# Side-chain swaps in an antibody Fv against a DUF2155 protein

A tryptophan on a β-strand, flanked by a phenylalanine and a tyrosine, marked the site studied on the DUF2155 domain-containing protein from Rhodobacterales. Mutants of an antibody Fv directed at this site were compared in turn, each built on the running best. Both the structures and the effects on binding were computed predictions, and none was measured.

Target sequence: MRRAALAALLVIATGATAQQKAESGPGAMLRGLDKVSGQTLDVEIRNGQTETVFGLDVALGDCRYPAENPTGDAFAYLTIWEQGKAQQLFDGWMVATSPALNALDHARYDVWVIRCMTP

Starting Fv: VH: EVQLVQSGAEVKKPGSSVKVSCKASGGTGDFQDSSWVRQAPGQGLEWMGVITLGFGKTNYAQKFQGRVTITADESTSTAYMELSSLRSEDTAVYYCARLGWEENVPRLRTYWGQGTLVTVSS VL: NFMLTQPHSVSESPGKTVTISCTRSSGDIDKYSNQWYQQRPGSAPTTVIYDKPPWLSGVPDRFSGSIDSSSNSASLTISGLKTEDEADYYCQSGPQIATKTVFGGGTKLTVL

Backbone model:
């Protein structure tokens, strides 16, 4: 346990009581970019589903967010591959507040997490 | 506080299998992944694989593909690693490591179990 | 695939500052989260750095991490060095695909 009891001295009525455990949303809102055309596309994907984003298939495993601040950050587990190909391009967590961190590395397309859907 | 408690040391013969458990207790229980890392005597840390908690996606290091199986039982907060076709080179301390949310802070960190010694000898 | 290269050992006197480097062989190190683990003899690893500030609770403030994009390296810096800091230190960095996450070879820190 972090000195939560001691850190509680800092937080009796402040940020520590505001930060709860993470929760899973039912899905995620993602944004895709076609770097060639400059077009963007917003896509909602529910947990366990796969959606097409330009030339990519994007599967969502889960979307986790801080319970108190659902739009402040999001962690989406994505598996991404090019349509018609078996080799994965990405398989891991993306972070909404740091879209450059763990970014998709693809010459034409980009995909990132905007937020988790909430109930 | 978060604790990851692993099953006890094991002595195994070559060709057999071992299954090590890792139970989480304390904290909020907000883990995203459960990974397994081993350390042979006098050697560094070696990543073996991971399971995502909740939806059960596994990824294994190529070296262990076909010999390792990682599972999780969410109802008991326990993850398992089974390594088959054991060889003497598999003698190591096996650690569970979990990626989870730090309590009262919106950030992730790695938590470690105490380790499980597996000795493979004839 | 990529490798993380650490010096085999470093040493420094109590009260001084030591920096342990971790160089990534391919792929930009600033595109991935980077961790540092401390392991004392006979003990399990513990996490001393997880990616970026704020630093972990329960870890002394004298431990910090940094990234140098020009050398493609991460660094663990320990200021005000104490004899209790003698340990092996491992860096970790991850790829986009989890099956490729990697540990450095480890650095033995001696406090003279």
């Amino acid at each position: 346990m972090r000195r939560a009891a001691l850190a509680a001295l800092l937080v009796i009525a402040t940020g520590a009581t505001a930060q709860q455990k993470a929760e899973s949303g039912p899905g995620a809102m993602l944004r895709g970019l076609d770097k060639v055309s400059g077009q963007t596309l917003d896509v909602e994907i529910r947990n366990g589903q796969t959606e097409t984003v330009f030339g990519l298939d994007v599967a969502l495993g889960d979307c986790r967010y801080p319970a108190e601040n659902p739009t402040g950050d999001a962690f989406a587990y994505l598996t991404i591959w090019e349509q018609g190909k078996a080799q994965q391009l990405f398989d891991g967590w993306m972070v909404a507040t740091s879209p450059a961190l763990n970014a998709l590395d693809h010459a034409r397309y980009d995909v990132w997490v905007i937020r988790c859907m909430t109930p | 506080e978060v604790q990851l408690v692993q099953s006890g040391a094991e002595v195994k013969k070559p060709g057999s299998s071992v299954k090590v458990s890792c139970k989480a207790s304390g904290g909020t229980g907000d883990f995203q992944d459960s990974s397994w890392v081993r350390q042979a005597p006098g050697q560094g840390l070696e990543w073996m694989g991971v399971i995502t908690l909740g939806f059960g996606k596994t990824n294994y290091a190529q070296k262990f593909q076909g010999r390792v199986t990682i599972t999780a039982d969410e109802s008991t907060s326990t993850a398992y690693m089974e390594l088959s076709s054991l060889r003497s080179e598999d003698t190591a301390v096996y650690y569970c490591a979990r990626l989870g949310w730090e309590e009262n802070v919106p950030r992730l960190r790695t938590y470690w179990g105490q380790g499980t010694l597996v000795t493979v000898s004839s | 695939n990529f490798m993380l290269t650490q010096p085999h050992s470093v040493s420094e006197s109590p009260g001084k500052t030591v920096t342990i480097s971790c160089t990534r062989s391919s792929g930009d190190i600033d595109k991935y989260s980077n961790q540092w683990y401390q392991q004392r003899p006979g003990s399990a690893p513990t996490t001393v750095i997880y990616d970026k500030p704020p630093w972990l609770s329960g870890v002394p403030d004298r431990f910090s991490g940094s990234i140098d994009s020009s050398s493609n390296s991460a660094s663990l810096t320990i200021s005000g060095l104490k004899t209790e800091d003698e340990a092996d230190y491992y860096c970790q960095s991850g790829p986009q695909i989890a099956t490729k996450t990697v540990f450095g070879g480890g650095t033995k820190l001696t406090v003279l």

Residues are numbered sequentially along each chain, not by an antibody convention. Binder residues are labelled heavy or light, and unlabelled residues belong to the target. In the starting model, heavy Q32 and heavy D33 met W93, CDR-H2 surrounded Y77, and CDR-H3 covered F75. Heavy D30 and heavy K57 formed salt bridges with R64 and D91, respectively, while CDR-L3 paired its backbone with that of D91.

1. The first mutant was heavy T28A + heavy N104Y + light S33T. Heavy T28 in CDR-H1 had rested against K21, while heavy N104 in CDR-H3 grazed A16 and Q19, and light S33 in CDR-L1 grazed L101 and N102. The model indicated a weaker interface, so the start remained the running best. The Fv could not be placed reliably, and no single swap could be blamed.

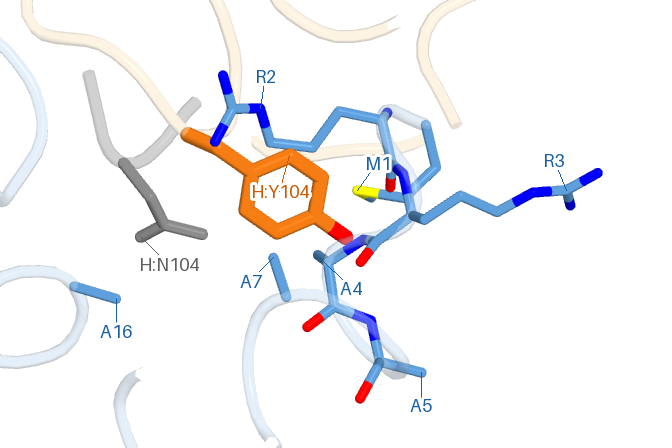
Heavy N104Y overlaid near target M1–A5, A7 and A16, with the old side chain gray, the new one orange and the target blue. The close-ups each come from a single predicted structure, whose polar contacts are dashed; the text follows the consensus of the predictions, so the two can differ.

2. In heavy N104Y + heavy P106R + light D30S, the same asparagine was replaced along with a CDR-H3 proline that brushed P66 and a CDR-L1 aspartate with no stable contact. Binding was expected to be stronger than the start's, and the mutant became the running best. Neither new heavy residue held a contact, and light S30 only grazed A100. The Fv shifted, however, bringing light I97 against L89 and D91 and taking heavy W101 off A22, so the benefit was probably indirect.

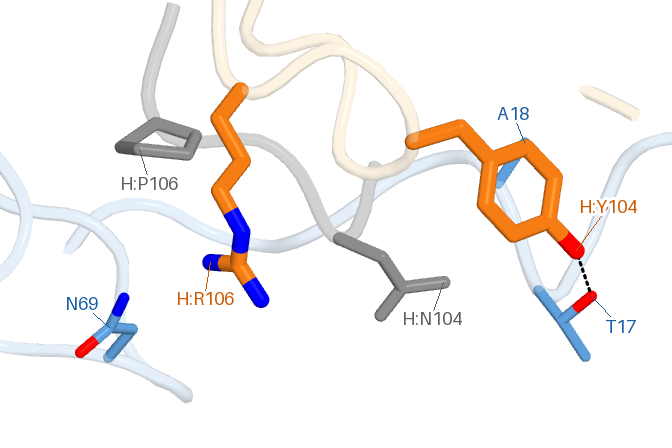
Heavy N104Y + heavy P106R overlaid near target T17, A18 and N69.

3. Heavy T28V + light Y32V changed the threonine against K21 and a CDR-L1 tyrosine that skimmed A100, N102 and D105. Predicted affinity was severely compromised, and no dependable pose emerged. Valine resembles threonine in shape but lacks its hydroxyl, and it is much smaller than tyrosine. Either difference may have mattered.

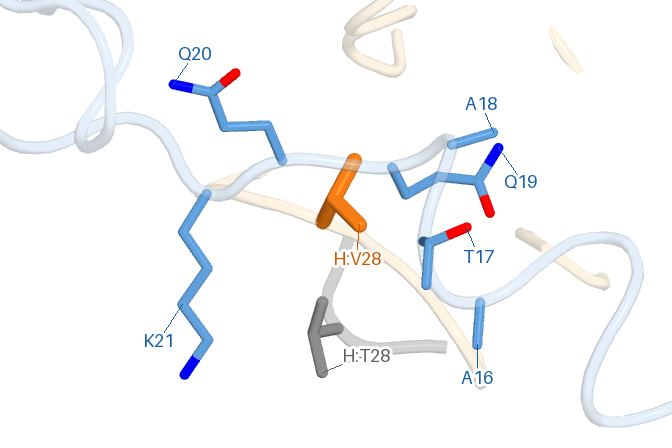
Heavy T28V overlaid on the target stretch from A16 to K21.

4. Heavy G29D + light D51S replaced a CDR-H1 glycine at the edge of Q19 and a CDR-L2 aspartate without a steady partner. According to the model, the interface was greatly weakened, and its geometry became uncertain. The sparse original contacts did not explain this, although glycine may have allowed a loop conformation less accessible to aspartate.

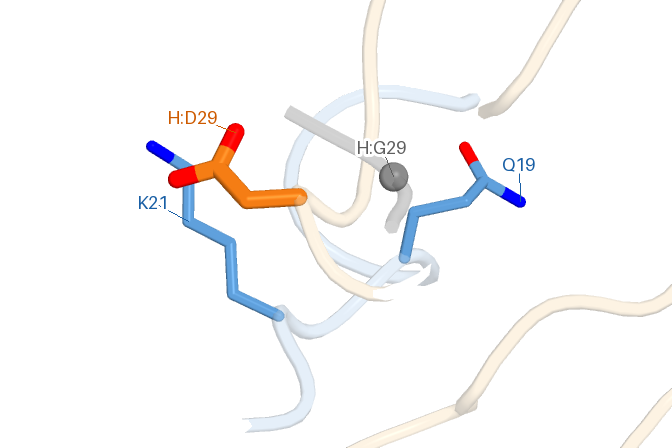
Heavy G29D overlaid beside target Q19 and K21.

5. Next came heavy E103L + heavy R106N + light I97R. Heavy E103 had lain against Q20, near the like-charged E68, heavy R106 had no regular partner, and light I97 in CDR-L3 had covered L89, F90 and D91. Expected binding was far weaker than the running best's, with no reliable placement. Arginine may have suited that partly nonpolar strand poorly, but its effect was not isolated.

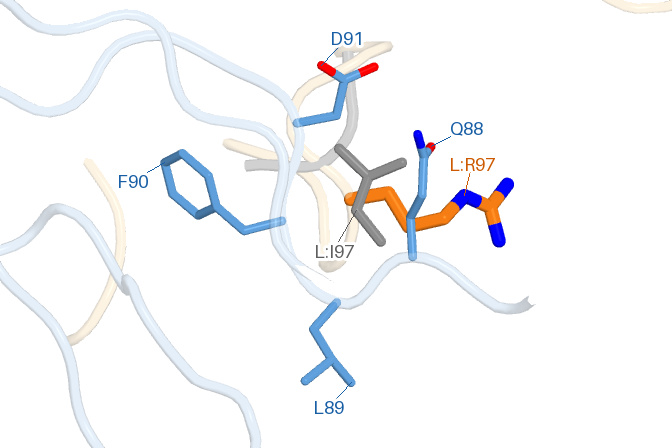
Light I97R overlaid along target Q88, L89, F90 and D91.

6. Light Y32I + light Q96I altered the tyrosine near A100, N102 and D105, and a CDR-L3 glutamine that touched F90 and paired its backbone with D91 and G92. Modelled affinity fell sharply, and the pose was unresolved. Isoleucine can make the same backbone bonds, but its branching might have crowded the pairing. Loss of the tyrosine, shared with mutant 3, was another possible cause.

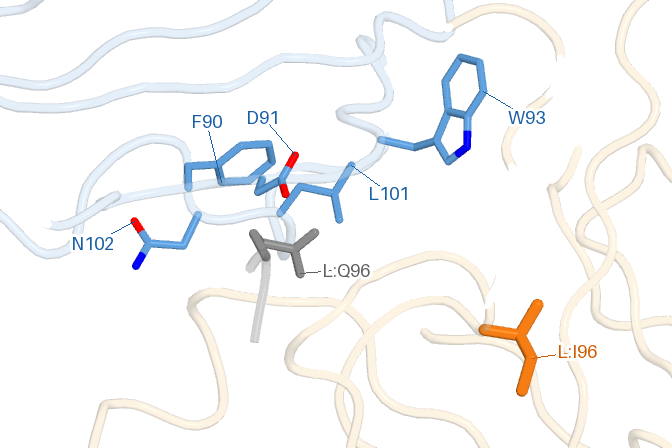
Light Q96I overlaid among target F90, D91, W93, L101 and N102.

7. Heavy D30R + light Q96D + light A98G changed a CDR-H1 aspartate that touched K21, bonded to the A22 backbone and paired with R64, along with the CDR-L3 residues bonded to the D91 backbone. The model reported a much weaker interface and could not settle on a pose. Repulsion was a plausible cause, since the swaps would put arginine near K21 and R64, and aspartate near D91. Glycine may also have loosened CDR-L3.

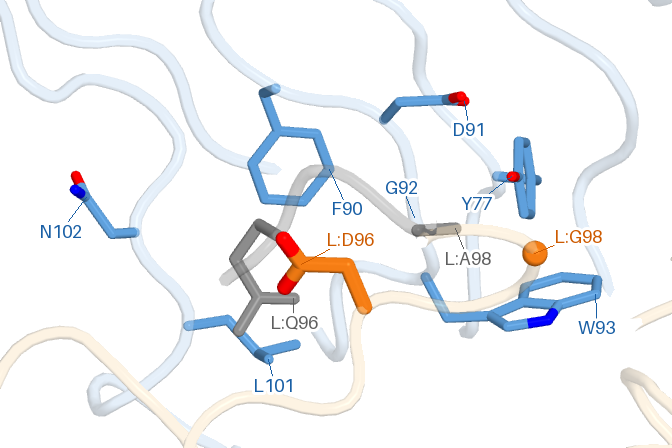
Light Q96D + light A98G overlaid near target Y77 and F90–W93.

8. Heavy E102K + heavy R106L exchanged charged CDR-H3 residues that had no lasting contact with the target. Binding was expected to fall far below that of the running best, and no trustworthy pose was obtained. Direct contacts offered no explanation, though the loop's shape may have depended on its charges.

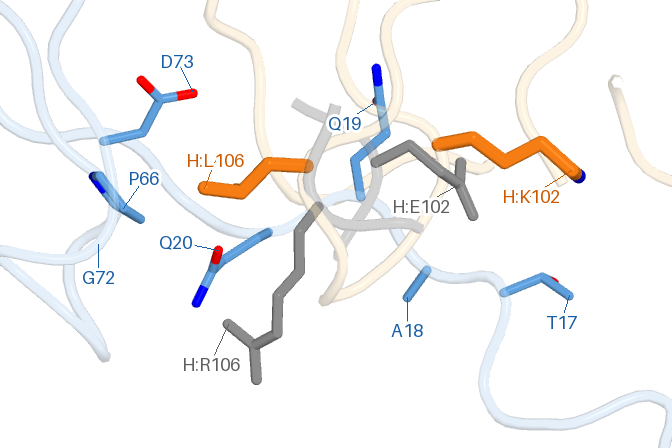
Heavy E102K + heavy R106L with target T17–Q20, P66, G72 and D73.

9. Heavy Q32F + heavy E103S + light I97N replaced the CDR-H1 glutamine against R64 and W93, the glutamate near Q20 and E68, and the isoleucine along L89–D91. Predicted affinity improved, and all three swaps were carried forward. Heavy F32 reached A22 and F75 as well as R64 and W93, heavy S103 kept the Q20 contact, and heavy L53 gained a backbone hydrogen bond to R64. Light N97 only grazed D91, and light Q96 lost its F90 contact and D91 bond. Fuller aromatic packing and relief of the repulsion with E68 probably outweighed these losses.

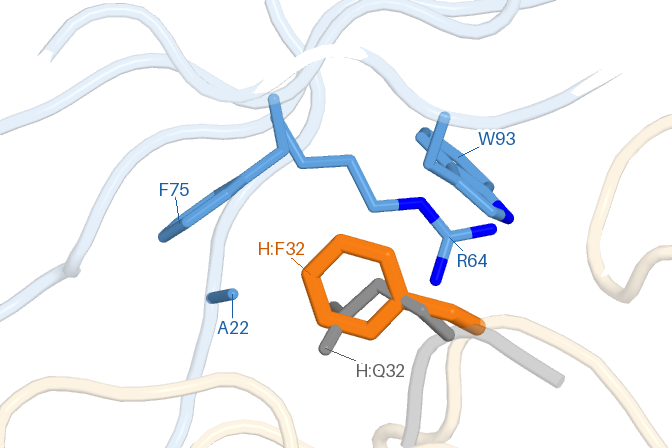
Heavy Q32F among target A22, R64, F75 and W93.

10. In heavy K57W + heavy R107W + light A98K, the CDR-H2 lysine had lain on Y77 and paired with D91, the CDR-H3 arginine had no stable partner, and the alanine had brushed D91. The model judged the interface far weaker. In a shifted pose, heavy W57 touched G61 and Y77, heavy W107 reached V95, L101 and N102, and light K98 merely grazed D91. The added packing, and new hydrogen bonds elsewhere, may have failed to compensate for the lost salt bridge.

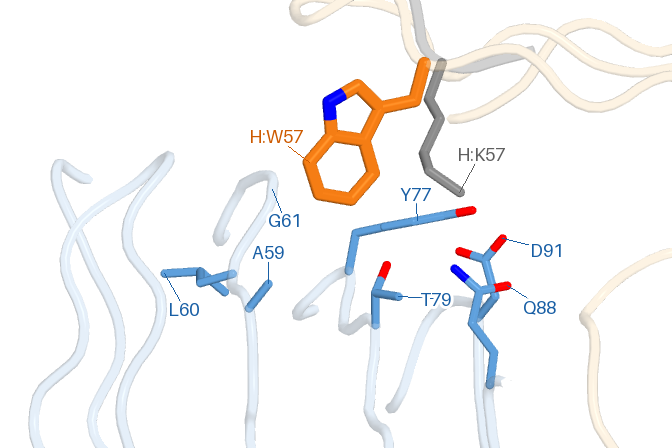
Heavy K57W with target G61, Y77, T79 and D91.

11. Heavy D30R + heavy W101F + light T99P followed. Heavy D30 had contacted Q19 and K21, and light T99 had skimmed Q88 and D91. Heavy W101 in CDR-H3 had covered Q20, P66 and F75, with hydrogen bonds to E68 and the Q20 backbone. Expected binding was much weaker than the running best's. The Fv moved, heavy F101 kept only P66 and F75, and light P99 brushed D91. Heavy R30 bonded to S24 but lay against R64, suggesting charge repulsion as one cause.

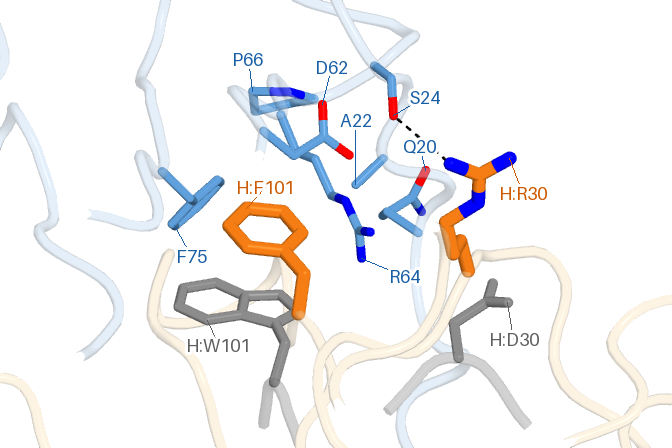
Heavy W101F + heavy D30R with target Q20, S24, R64, P66 and F75.

12. Heavy D30F + light Y32V removed the aspartate at Q19 and K21 and the tyrosine that by then only grazed D105. Computed affinity was badly compromised. Light V32 brushed A100, while heavy F30 took up A22, R64, F75 and W93. In the altered pose, heavy F32 left A22 and R64 and reached V95, and heavy L53 lost its bond to R64. The two phenylalanines appeared to compete for one patch.

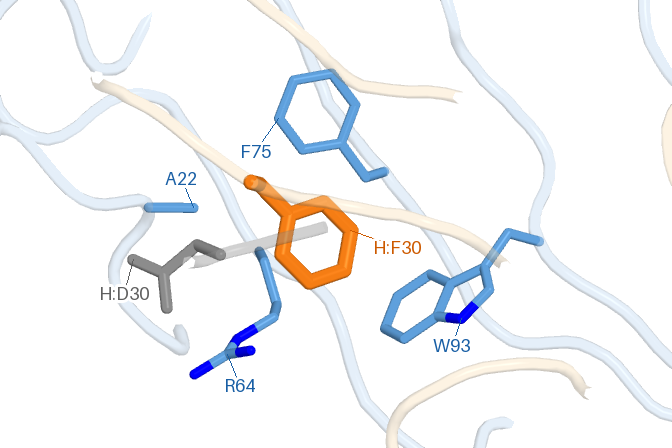
Heavy D30F overlaid among target A22, R64, F75 and W93.

13. Heavy D30R + light A98G again changed the aspartate beside K21, together with the alanine that lightly touched D91. The model gave a greatly weakened interface with no credible pose. These swaps were thus unfavorable even without the light Q96D of mutant 7. Arginine near K21 and R64 remained a likely cause, though it was never tested alone.

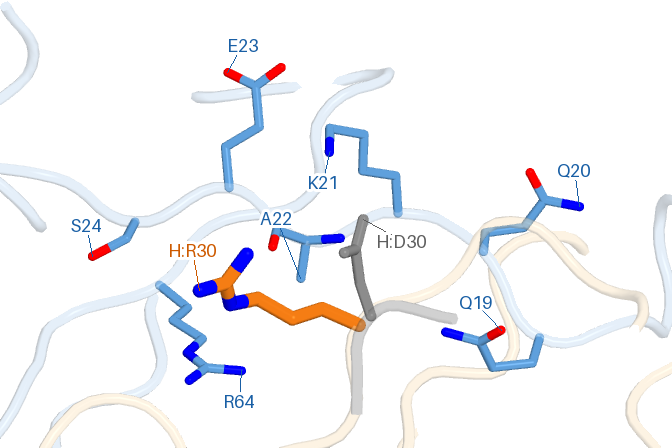
Heavy D30R overlaid near target Q19–S24 and R64.

14. In heavy D33Y + heavy L53R + heavy Y104V, the aspartate had grazed W93, the CDR-H2 leucine had made a backbone hydrogen bond to R64, and the tyrosine had no persistent contact. Binding was expected to be far poorer than the running best's, and the Fv's position was uncertain. Crowding near W93 and a positive charge near R64 were both plausible reasons.

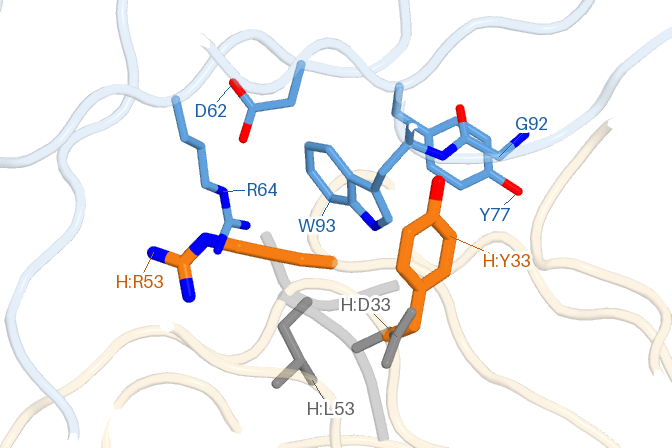
Heavy L53R + heavy D33Y overlaid near target D62, R64, Y77 and W93.

15. Heavy W101F + light N97I exchanged the tryptophan that engaged Q20, P66, E68 and F75, and returned the asparagine grazing D91 to isoleucine. Predicted affinity improved, making this the running best. Heavy F101 lay against K21, A22, P66 and F75, and light I97 spanned Q88–D91. Light Q96 regained F90, and heavy D33 and heavy N59 hydrogen-bonded to W93 and Y77, respectively, although contacts with Q20 were lost. Renewed CDR-L3 packing probably helped, but the swaps were not separated. The smaller ring was at least tolerated here, pointing to the other swaps as the trouble in mutant 11.

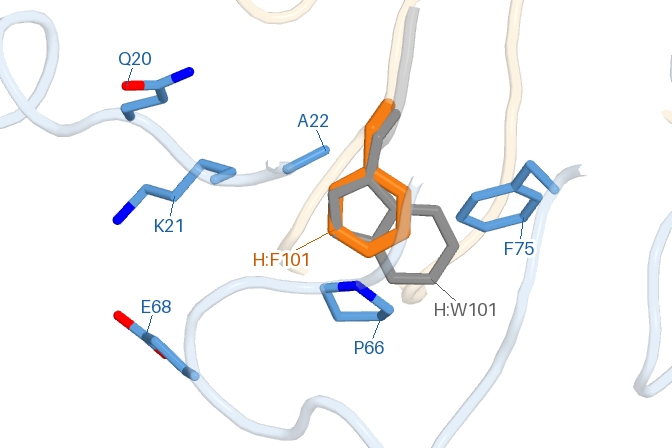
Heavy W101F among target Q20, K21, A22, P66, E68 and F75.

16. Heavy F55M + light S33Y + light I97K replaced the CDR-H2 ring against G61, D62, Y77 and W93, the serine near L101 and N102, and the isoleucine along Q88–D91. The model found the interface much weaker. Light Y33 gained packing against L101, but heavy M55 missed W93 and light K97 only skimmed Q87, Q88 and D91. Heavy N59, heavy L99 and heavy F101 also lost Y77, W93 and K21, respectively. Thinner packing around the tryptophan and along its strand was the likely cost.

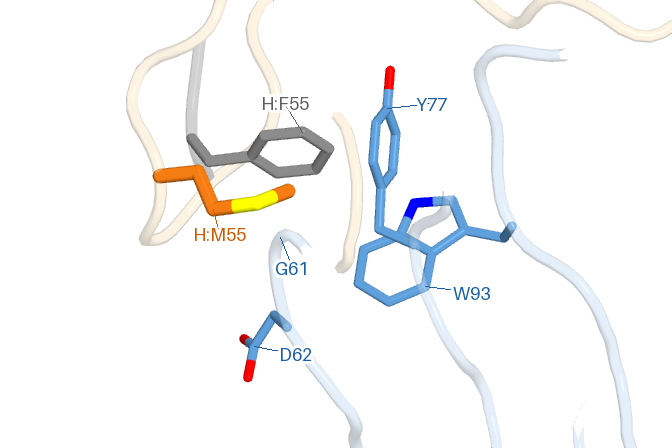
Heavy F55M with target G61, D62, Y77 and W93.

17. Heavy F101I + light D51W + light I97H changed the ring against K21, A22, P66 and F75, an aspartate that now touched L101, and the same CDR-L3 isoleucine. Modelled affinity was severely reduced. Heavy I101 kept F75 and engaged Q20 but gave up its other partners, light H97 had no stable contact, and heavy L99 left W93. Light W51 reached S98 and L101, which apparently did not offset these losses.

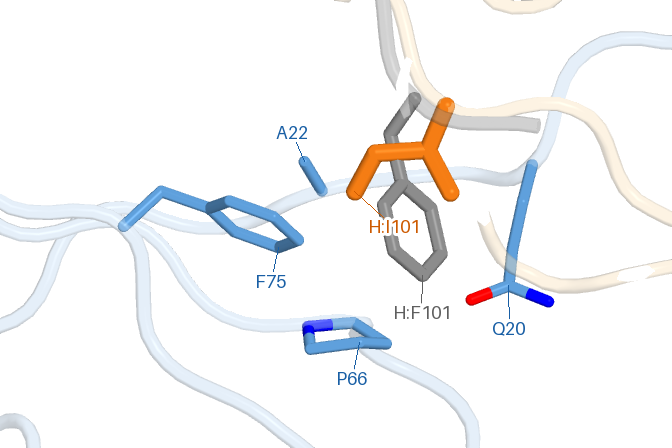
Heavy F101I overlaid near target Q20, A22, P66 and F75.

Mutant 15 was the best overall, with a confidently modelled interface and predicted binding far better than the start's. Its net changes were heavy Q32F + heavy W101F + heavy E103S + heavy N104Y + heavy P106R + light D30S.

Final Fv: VH: EVQLVQSGAEVKKPGSSVKVSCKASGGTGDFFDSSWVRQAPGQGLEWMGVITLGFGKTNYAQKFQGRVTITADESTSTAYMELSSLRSEDTAVYYCARLGFESYVRRLRTYWGQGTLVTVSS VL: NFMLTQPHSVSESPGKTVTISCTRSSGDISKYSNQWYQQRPGSAPTTVIYDKPPWLSGVPDRFSGSIDSSSNSASLTISGLKTEDEADYYCQSGPQIATKTVFGGGTKLTVL

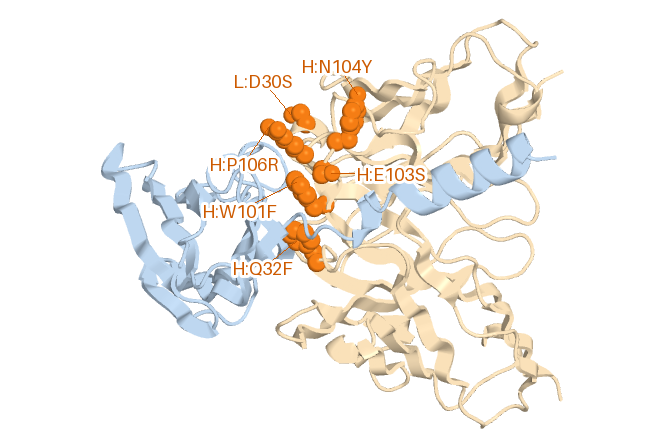
The final complex, with the target pale blue, the binder pale orange and the side chains that differ from the start as orange spheres.

Because swaps were always combined, the preference at each position remained an inference. The predictions favored aromatic cover of the target's F75, Y77 and W93, supplied by phenylalanines at heavy 32, 55 and 101. Around these they favored polar partners: threonine at heavy 28 beside Q19, aspartate at heavy 30 beside K21, aspartate at heavy 33 for W93, and lysine at heavy 57 with asparagine at heavy 59 for Y77 and D91. In CDR-L3, glutamine at light 96 and alanine at light 98 paired with the D91 backbone, and isoleucine at light 97 packed most fully along that strand, although asparagine was tolerated in one improved mutant.

The predictions disfavored mutants that placed positive charge near R64, added a competing ring at heavy 30, removed light Y32, or put arginine, lysine or histidine at light 97. Extra aromatic packing near L101 did not rescue any mutant that gave up central contacts.